Redesigning a minibinder for Diflavin flavoprotein A 3

The surface that this binder covers on Diflavin flavoprotein A 3 spans a helical stretch, nearby strands and several loops, including the target's C-terminal tail. It mixes leucines and aromatic rings with positively charged side chains and exposed backbone. The binder is a helical protein of 94 residues.

Target sequence: MDLASALGRIPSGLFILTARRGEETTGMLASWVMQASFEPPCVTVVLGKDRPVTQWFHEGNVQATINILPEDCREMLSHFGKGFAPDEDAFAGVEVLPVDSDAPVLAKALAYLTGTVREGSIDCGDHEVFSIALDGGATLGDTKPYVHLRKNGLSY

Starting binder: QSRLDRLKEELRAENEAVLERAEAAIQEVKAKGSTDANDAVRKQFEDLFEDIAMAYYEIYDHASSIEQLKAMRKLYDEAKAEFEEALEEYRRNQ

A model of the two together, with the target as the first chain:
């Protein structure tokens, strides 16, 4: 009981993780993204073990974009919060920027970070930590990022 | 098609509809202008929107059986009920 409430005090953002593997693309809502290195620039993303994207990350050759959501992110939360199978078009009705990035960059993101998913992960139990070696990114807006806080930190 | 997948798809449609209604409520309050009272109601609806969206995503992410879906659905239904009560109260005060 006290543990769950204490975990809920860890603030996080909201993000749309987009990924490309060959000709396949997808996107999912993510919350557990954190900076991990200045040189080389790197972030971590934490994924549930049962997610299709997690399987892609294990198989390798995945490009990823972290789309950082602004305070006013309800449209993107609603859309990507649905969850998508690998064969669904996660980007139907979503404006994607025509930037030089393999994984989709969302026009409504506050900012984006692009890179290559590194091999290997840290097994944390029901989730795993992956790292993404960043090769690009930009700020697209000037509002504040969304901050996600939970009452019960043992749930989303 | 498995029955679990069908139930998840039905819930997905239900969730899309309720989030559209919550968004409409938020926009209605914003259109009335910024006052302390309006901003408090808007913030309440925004928080409920997030609660509903995240409760649905929990089901999507973790429900692997019909039994699990039904159990997790209770939290989802509570979030929806809280929104419906808040909306009814707002309507009553207009």
């Amino acid at each position: 009981m006290d543990l769950a409430s204490a975990l809920g005090r860890i603030p996080s953002g909201l993000f749309i993780l987009t990924a490309r593997r060959g000709e396949e693309t997808t996107g999912m809502l993510a919350s557990w993204v954190m900076q991990a290195s200045f040189e080389p620039p790197c972030v971590t993303v934490v994924l549930g073990k049962d997610r299709p994207v997690t399987q892609w990350f294990h198989e390798g050759n995945v490009q990823a974009t972290i789309n950082i959501l602004p305070e006013d992110c309800r449209e993107m939360l609603s859309h990507f919060g649905k969850g998508f199978a690998p064969d669904e078009d996660a980007f139907a009705g979503v404006e994607v920027l025509p930037v030089d990035s393999d994984a989709p960059v969302l026009a409504k993101a506050l900012a984006y970070l692009t890179g290559t998913v590194r091999e290997g992960s840290i097994d944390c139990g029901d989730h795993e930590v992956f790292s993404i070696a960043l090769d690009g990114g930009a700020t697209l807006g000037d509002t504040k990022p969304y901050v996600h806080l939970r009452k019960n930190g043992l749930s989303y | 098609q498995s029955r679990l997948d069908r139930l998840k798809e039905e819930l997905r449609a239900e969730n899309e509809a309720v989030l559209e209604r919550a968004e409409a409520a938020i926009q209605e309050v914003k259109a009335k202008g910024s006052t302390d009272a309006n901003d408090a109601v808007r913030k309440q609806f925004e928080d409920l929107f997030e609660d509903i969206a995240m409760a649905y995503y929990e089901i999507y992410d973790h429900a692997s059986s019909i039994e699990q879906l039904k159990a997790m659905r209770k939290l989802y239904d509570e979030a929806k009920a809280e929104f419906e009560e808040a909306l009814e109260e707002y309507r009553r005060n207009q």

Every effect described here rests on how a predictive model rates the interface, so structures and outcomes alike are computed, not measured. Each variant is made from the parent, the best design so far, and its changes are kept only if it becomes the new parent. Residues belong to the binder unless marked as the target's.

Variant 1. What does F49Q/A53K do in the middle of helix 2? Result: predicted binding is greatly reduced. In the parent, F49 lies against target R74 and L77, and A53 also meets that leucine. The variant cannot be placed reliably, but polar side chains probably suit this greasy patch poorly.

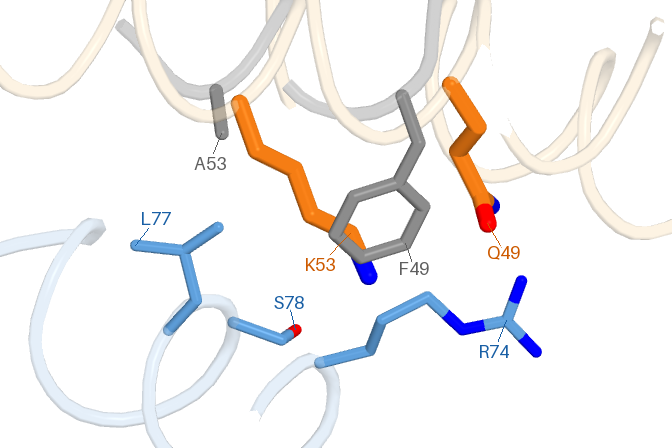
F49Q/A53K beside target R74, L77 and S78, with old side chains in gray, new ones in orange and target residues in blue. These views use one predicted model apiece and draw its polar contacts as dashes; a bond that most other predictions lack is treated as absent in the text.

Variant 2. How does E23Y/E58R, which replaces a glutamate on each of the first two helices, fare? Result: the modelled interaction gets much weaker. The parent's E23 forms a salt bridge with target R74, and E58 touches target S155. No dependable complex emerges, although a more positive binder may be a poorer match for this basic surface.

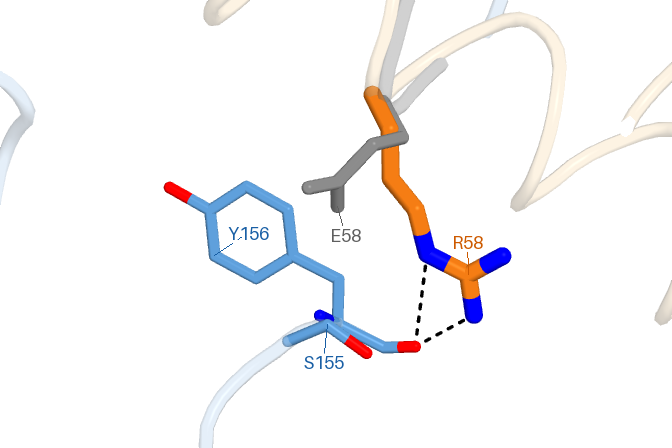
E58R near target S155 and Y156.

Variant 3. What follows from adding two aromatic rings with I26Y/A53F? Result: predicted affinity decreases. Position 26 still touches target R74, and F53 reaches beyond target L77 to L29 and G81. However, E16 loses its salt bridge to target K82 and L19 leaves target S78, suggesting that the added bulk displaces helix 1.

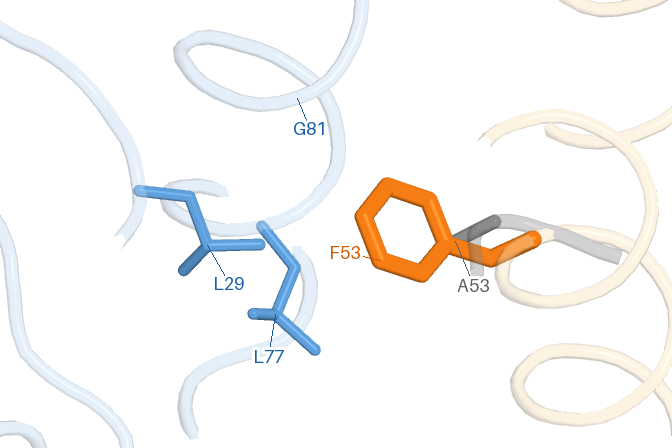
A53F among target L29, L77 and G81.

Variant 4. What if existing rings are exchanged, as in F49H/Y57F? Result: this variant is predicted to bind more weakly. H49 keeps the contact with target R74 but not L77. F57 packs as the tyrosine does, but has no hydroxyl to hydrogen-bond with target R51 and the L29 backbone. Either change could be responsible.

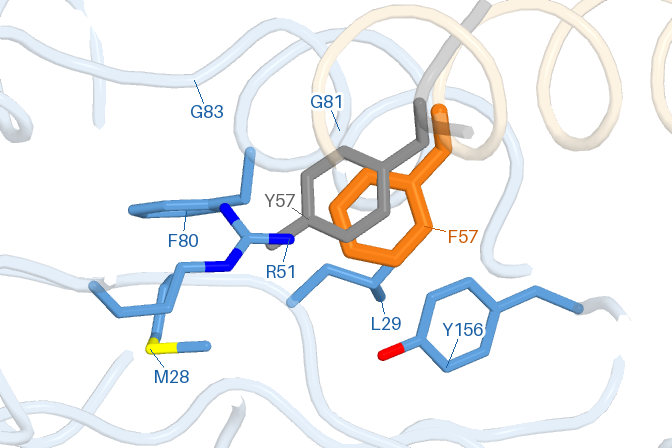
Y57F with target L29, R51, G81 and Y156.

Variant 5. How does the interface respond to R12E/E46L/E50R/M54R? Result: predicted affinity decreases sharply. In the parent, R12 and E46 form salt bridges with target E88 and R74 respectively, E50 hydrogen-bonds to target Y146 and H148, and M54 rests on target H148 and Y156. Mismatched charges are a plausible cause, but there is no trustworthy structure to check.

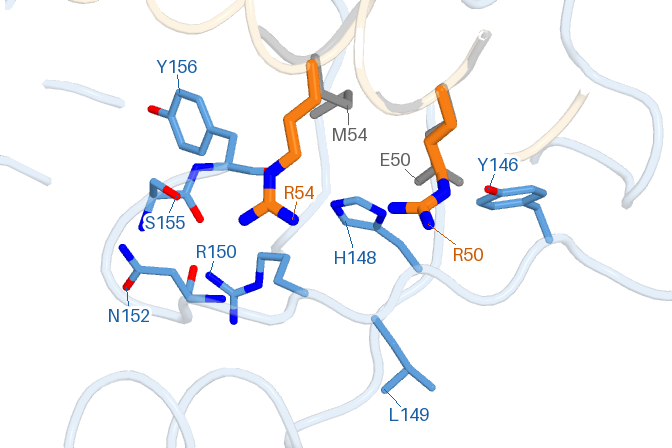
E50R/M54R overlaid on the parent's pose, near target Y146, H148 and Y156.

Variant 6. What comes of E50D/Y57H/D61Q along helix 2? Result: the combination is predicted to be strongly deleterious. The shorter D50 reaches target Y146 but not H148. H57 trades the tyrosine's hydrogen bonds for one to the target G81 backbone, while Q61 lacks the aspartate's salt bridge to target R51 and hydrogen bond to target Y156. These losses cannot be weighed separately.

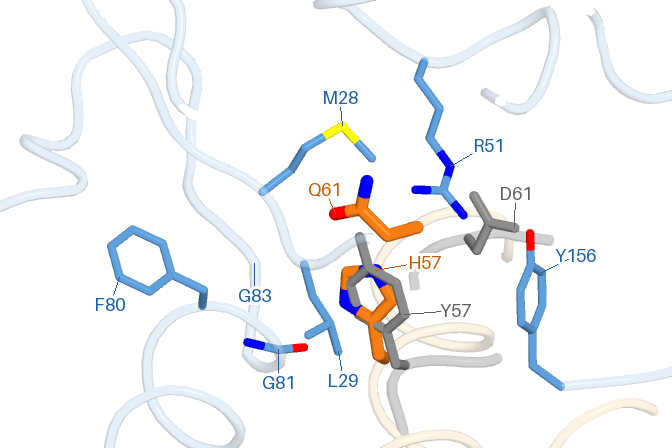
Y57H/D61Q beside target L29, R51, G81 and Y156.

Variant 7. Does R12W/I26H/Y56H help or hinder? Result: predicted binding is reduced. H26 stays against target R74, but W12 gives up the arginine's polar links to target E88 and the G83 backbone. H56 loses the hydrogen bond to the target K82 backbone and only grazes G81. Together, the changes seem to loosen this edge of the site.

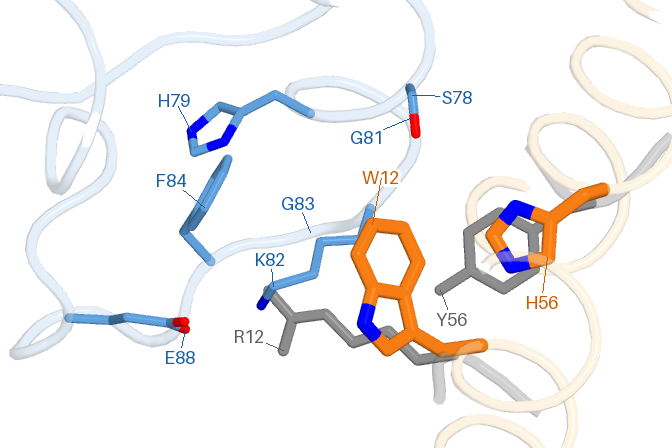
R12W/Y56H near target G81, K82, G83 and E88.

Variant 8. What is the effect of E50T/Y57H/E58H? Result: predicted binding is improved, and this becomes the parent. T50 loses the hydrogen bond to target H148, keeps the one to Y146 and adds packing against L77. H57 sheds the tyrosine's hydrogen bonds, while H58 gains target Y156. Elsewhere, M54 reaches target L14 and binder E82 pairs with target K151. Better packing may outweigh the lost bonds. Y57H also appears in variant 6, so the accompanying changes matter.

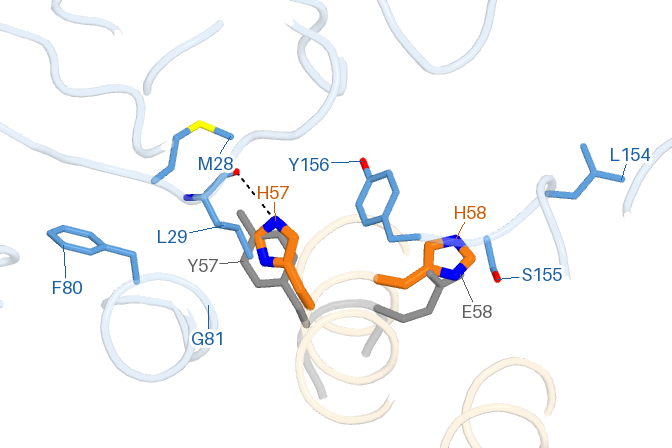
Y57H/E58H with target L29, S155 and Y156.

Variant 9. What happens when D5E/D61A/E67K/L75N alters all three helices? Result: predicted affinity increases, and all four changes carry forward. Positions 5 and 67 make no lasting target contact. A61 still touches target R51 despite losing the salt bridge and its hold on target Y156. N75, where leucine only brushes the target, hydrogen-bonds to target S155, as H58 now does. These bonds to the tail may explain the gain.

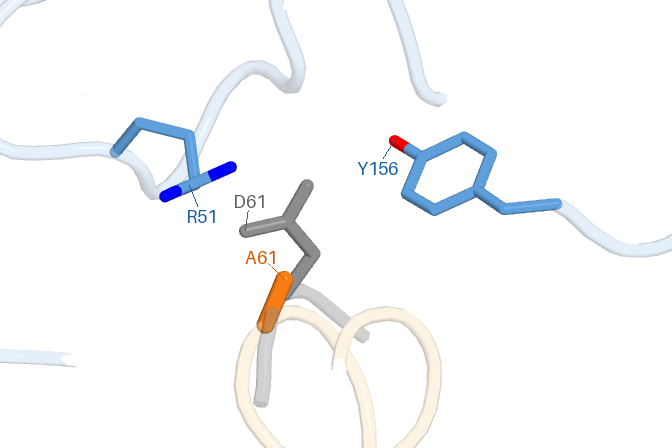
D61A beside target R51 and Y156.

Variant 10. How does T50D/H58E/A61Q compare with this parent? Result: it is predicted to bind much more weakly. D50 and Q61 keep their predecessors' contacts, but E58 loses hydrogen bonds to target S155 and the Y156 backbone. D47 also loses its bond to target Y146. Placing an acid against target L77 may carry a further cost.

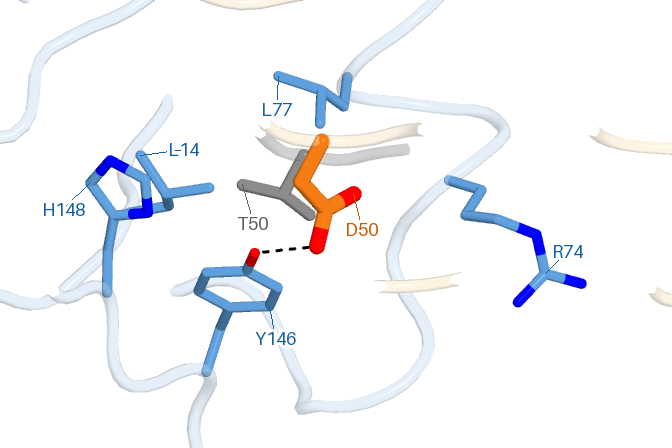
T50D among target L14, L77, Y146 and H148.

Variant 11. Where does K43N/E46D/T50I/A61P lead? Result: predicted binding is sharply reduced. N43 has no stable target contact, and D46 preserves the salt bridge to target R74. I50 gains target L14 but cannot hydrogen-bond to Y146. P61 still touches target R51, yet proline lacks a backbone NH and may distort helix 2.

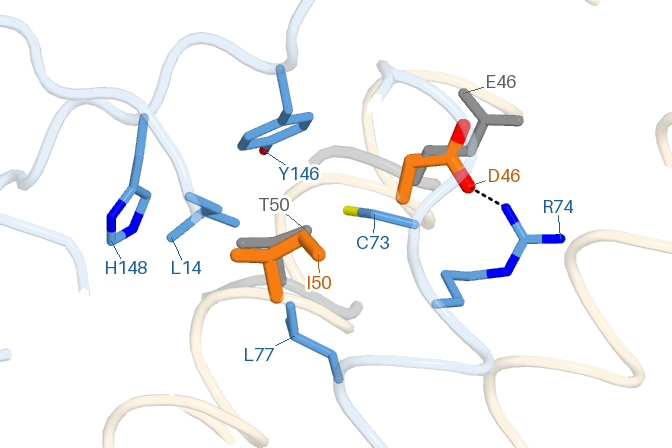
E46D/T50I near target L14, R74, L77 and Y146.

Variant 12. What do the nonpolar changes A53V/H62M bring? Result: the modelled interaction gets stronger, making this the parent. V53 sets a slightly larger side chain against target L77. M62 gives up a hydrogen bond to target Y156 but stays against its ring and extends to target D126 and H127. Fuller packing at either position could account for the improvement.

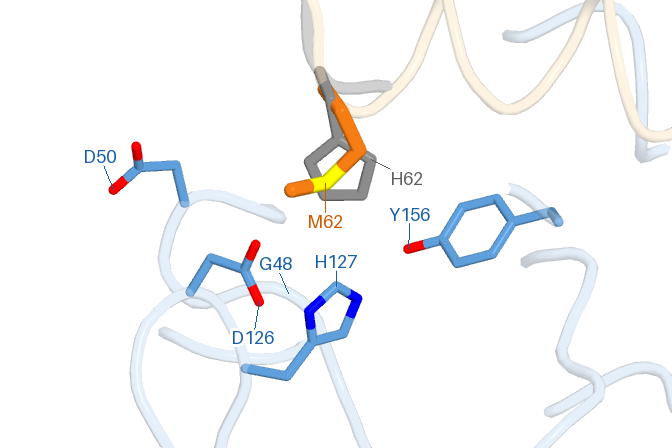
H62M with target D126, H127 and Y156.

Variant 13. Which way does T50V/Y56T move the prediction? Result: predicted binding is essentially unchanged, and the parent stays. V50, shaped like threonine, retains the packing without the hydrogen bond to target Y146. T56 loses touch with target K82, but Y60 now lies against target G81 and K82, perhaps compensating.

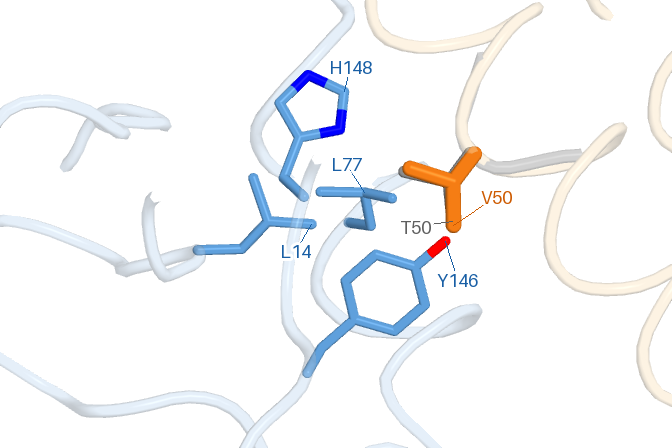
T50V beside target L14, L77, Y146 and H148.

Variant 14. What does M54N/H57S/N75Y do? Result: predicted affinity decreases steeply. M54 spans target L14, L29, H148 and Y156, whereas N54 meets only Y156. S57 gains a hydrogen bond to target R51 but leaves L29 and Y156, and Y75 replaces the bond to target S155 with packing. Lost hydrophobic coverage is a likely contributor.

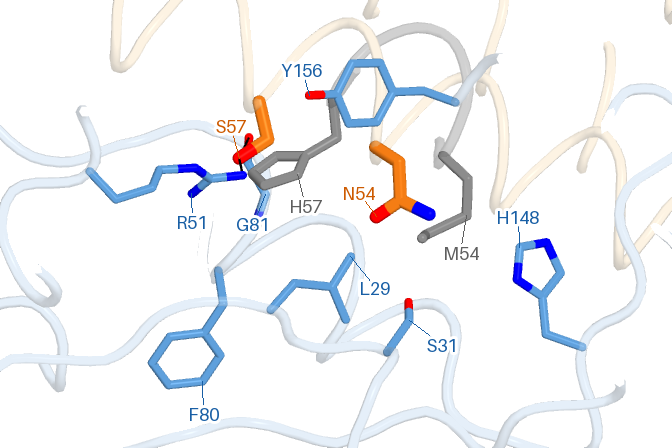
M54N/H57S among target L29, R51, H148 and Y156.

Variant 15. How do the larger side chains of T50L/H58W fare? Result: the pair is predicted to be deleterious. Both keep their packing partners, but positions 47 and 50 lose their hydrogen bonds to target Y146, and N75 loses its bond to target S155. Because variant 13 manages without the hydroxyl at 50, extra bulk seems the likelier problem.

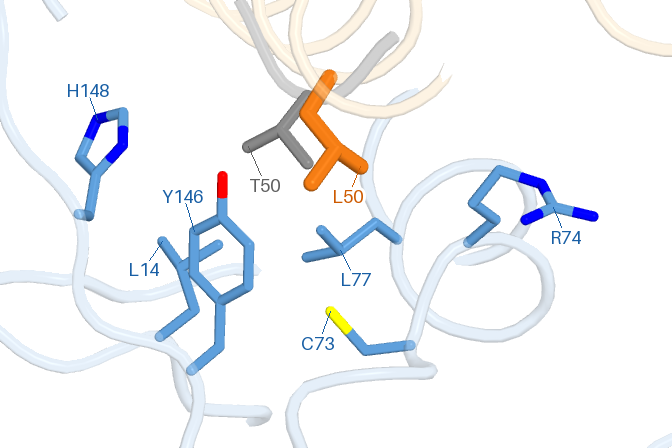
T50L near target L14, L77 and Y146.

Variant 16. What is the outcome of E23A/V53L/M54A? Result: the modelled interaction becomes far weaker. A23 cannot form the salt bridge to target R74, and A54 falls short of target L14, L29 and H148. L53 adds contact with target G81, while H57 slips off target L29. As in variant 14, uncovering the hydrophobic patch may be costly.

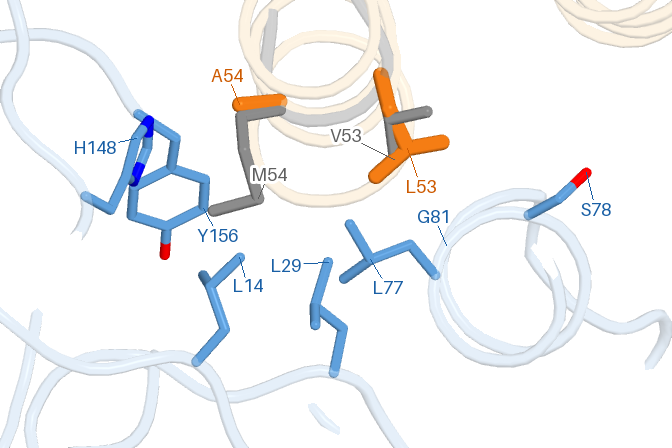
V53L/M54A with target L14, L29, L77 and Y156.

Variant 17. What happens with T50E/H58E/A61S, which restores two original glutamates? Result: predicted binding is greatly reduced. Yet new hydrogen bonds join E50 to target H148, E58 to the target Y156 backbone and S61 to target R51. Although M54 leaves target L14 and D47 releases target Y146, the contacts do not readily explain so large a drop. The cost of stripping water from the acids might contribute.

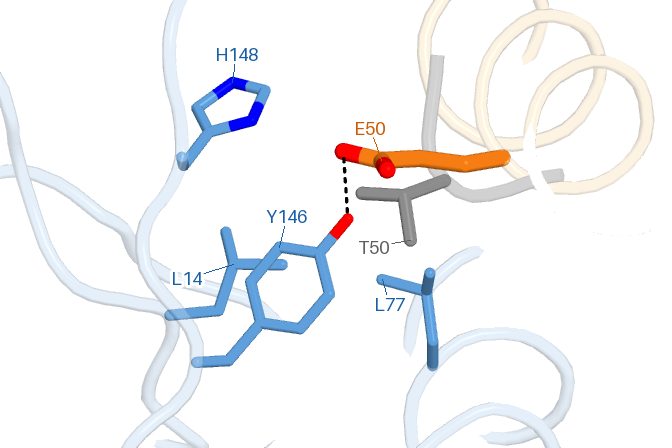
T50E beside target L14, L77, Y146 and H148.

Variant 18. How does K43W/E46L/F49L affect the early part of helix 2? Result: the variant is predicted to bind far more weakly. W43 gains target E71 and D72, and L49 shifts from target R74 and S78 to L77. L46 touches target R74 and Y146 but forms no salt bridge, which may leave the arginine's charge poorly balanced.

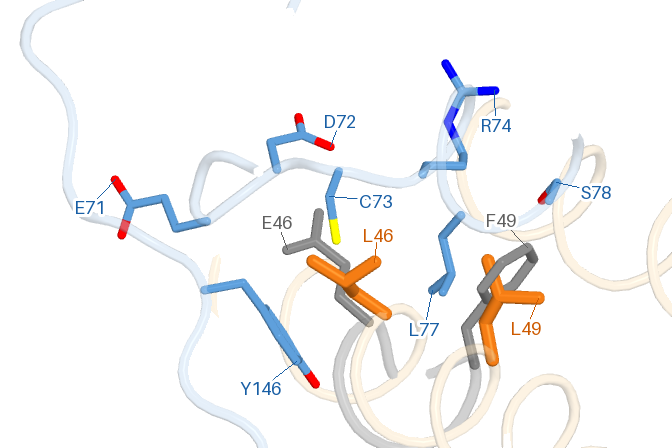
E46L/F49L near target R74, L77, S78 and Y146.

The best design overall is variant 12, which carries D5E/E50T/A53V/Y57H/E58H/D61A/H62M/E67K/L75N and is predicted to bind much more tightly than the starting binder.

Final binder: QSRLERLKEELRAENEAVLERAEAAIQEVKAKGSTDANDAVRKQFEDLFTDIVMAYHHIYAMASSIKQLKAMRKNYDEAKAEFEEALEEYRRNQ

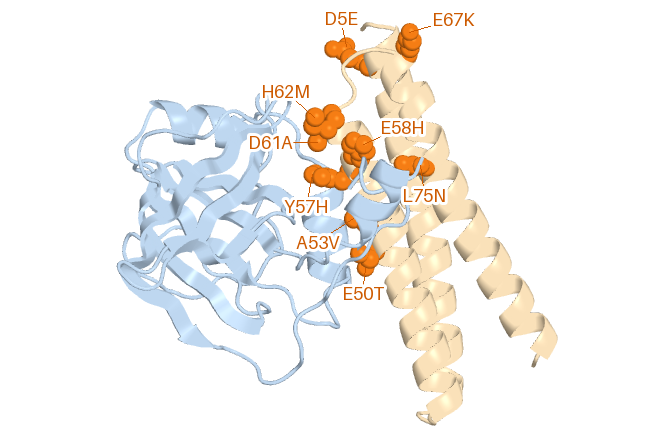
The whole final complex, with the target in pale blue, the binder in pale orange and side chains that differ from the start as orange spheres.

What does this target want from a binder? Since the changes always come in groups, preferences at single positions are inferences. The predictions favor a closely fitted, mostly nonpolar center on helix 2: a small branched threonine or valine at 50 against target L77 and Y146, valine at 53, and a long, flexible methionine at 54 across target L14, L29 and H148. Around target Y156 they favor histidines at 57 and 58 and methionine at 62, with alanine at 61 beside target R51 and asparagine at 75 bonding to target S155.

At the rim, the favored design surrounds target R74 with the acids E23 and E46 and the nonpolar I26 and F49, while R12 and Y60 hydrogen-bond to the target backbone from K82 to F84. The predictions disfavor combinations that remove those acids, put charged or larger side chains at 50, place lysine or an aromatic ring at 53, shorten M54, or return glutamate to 58.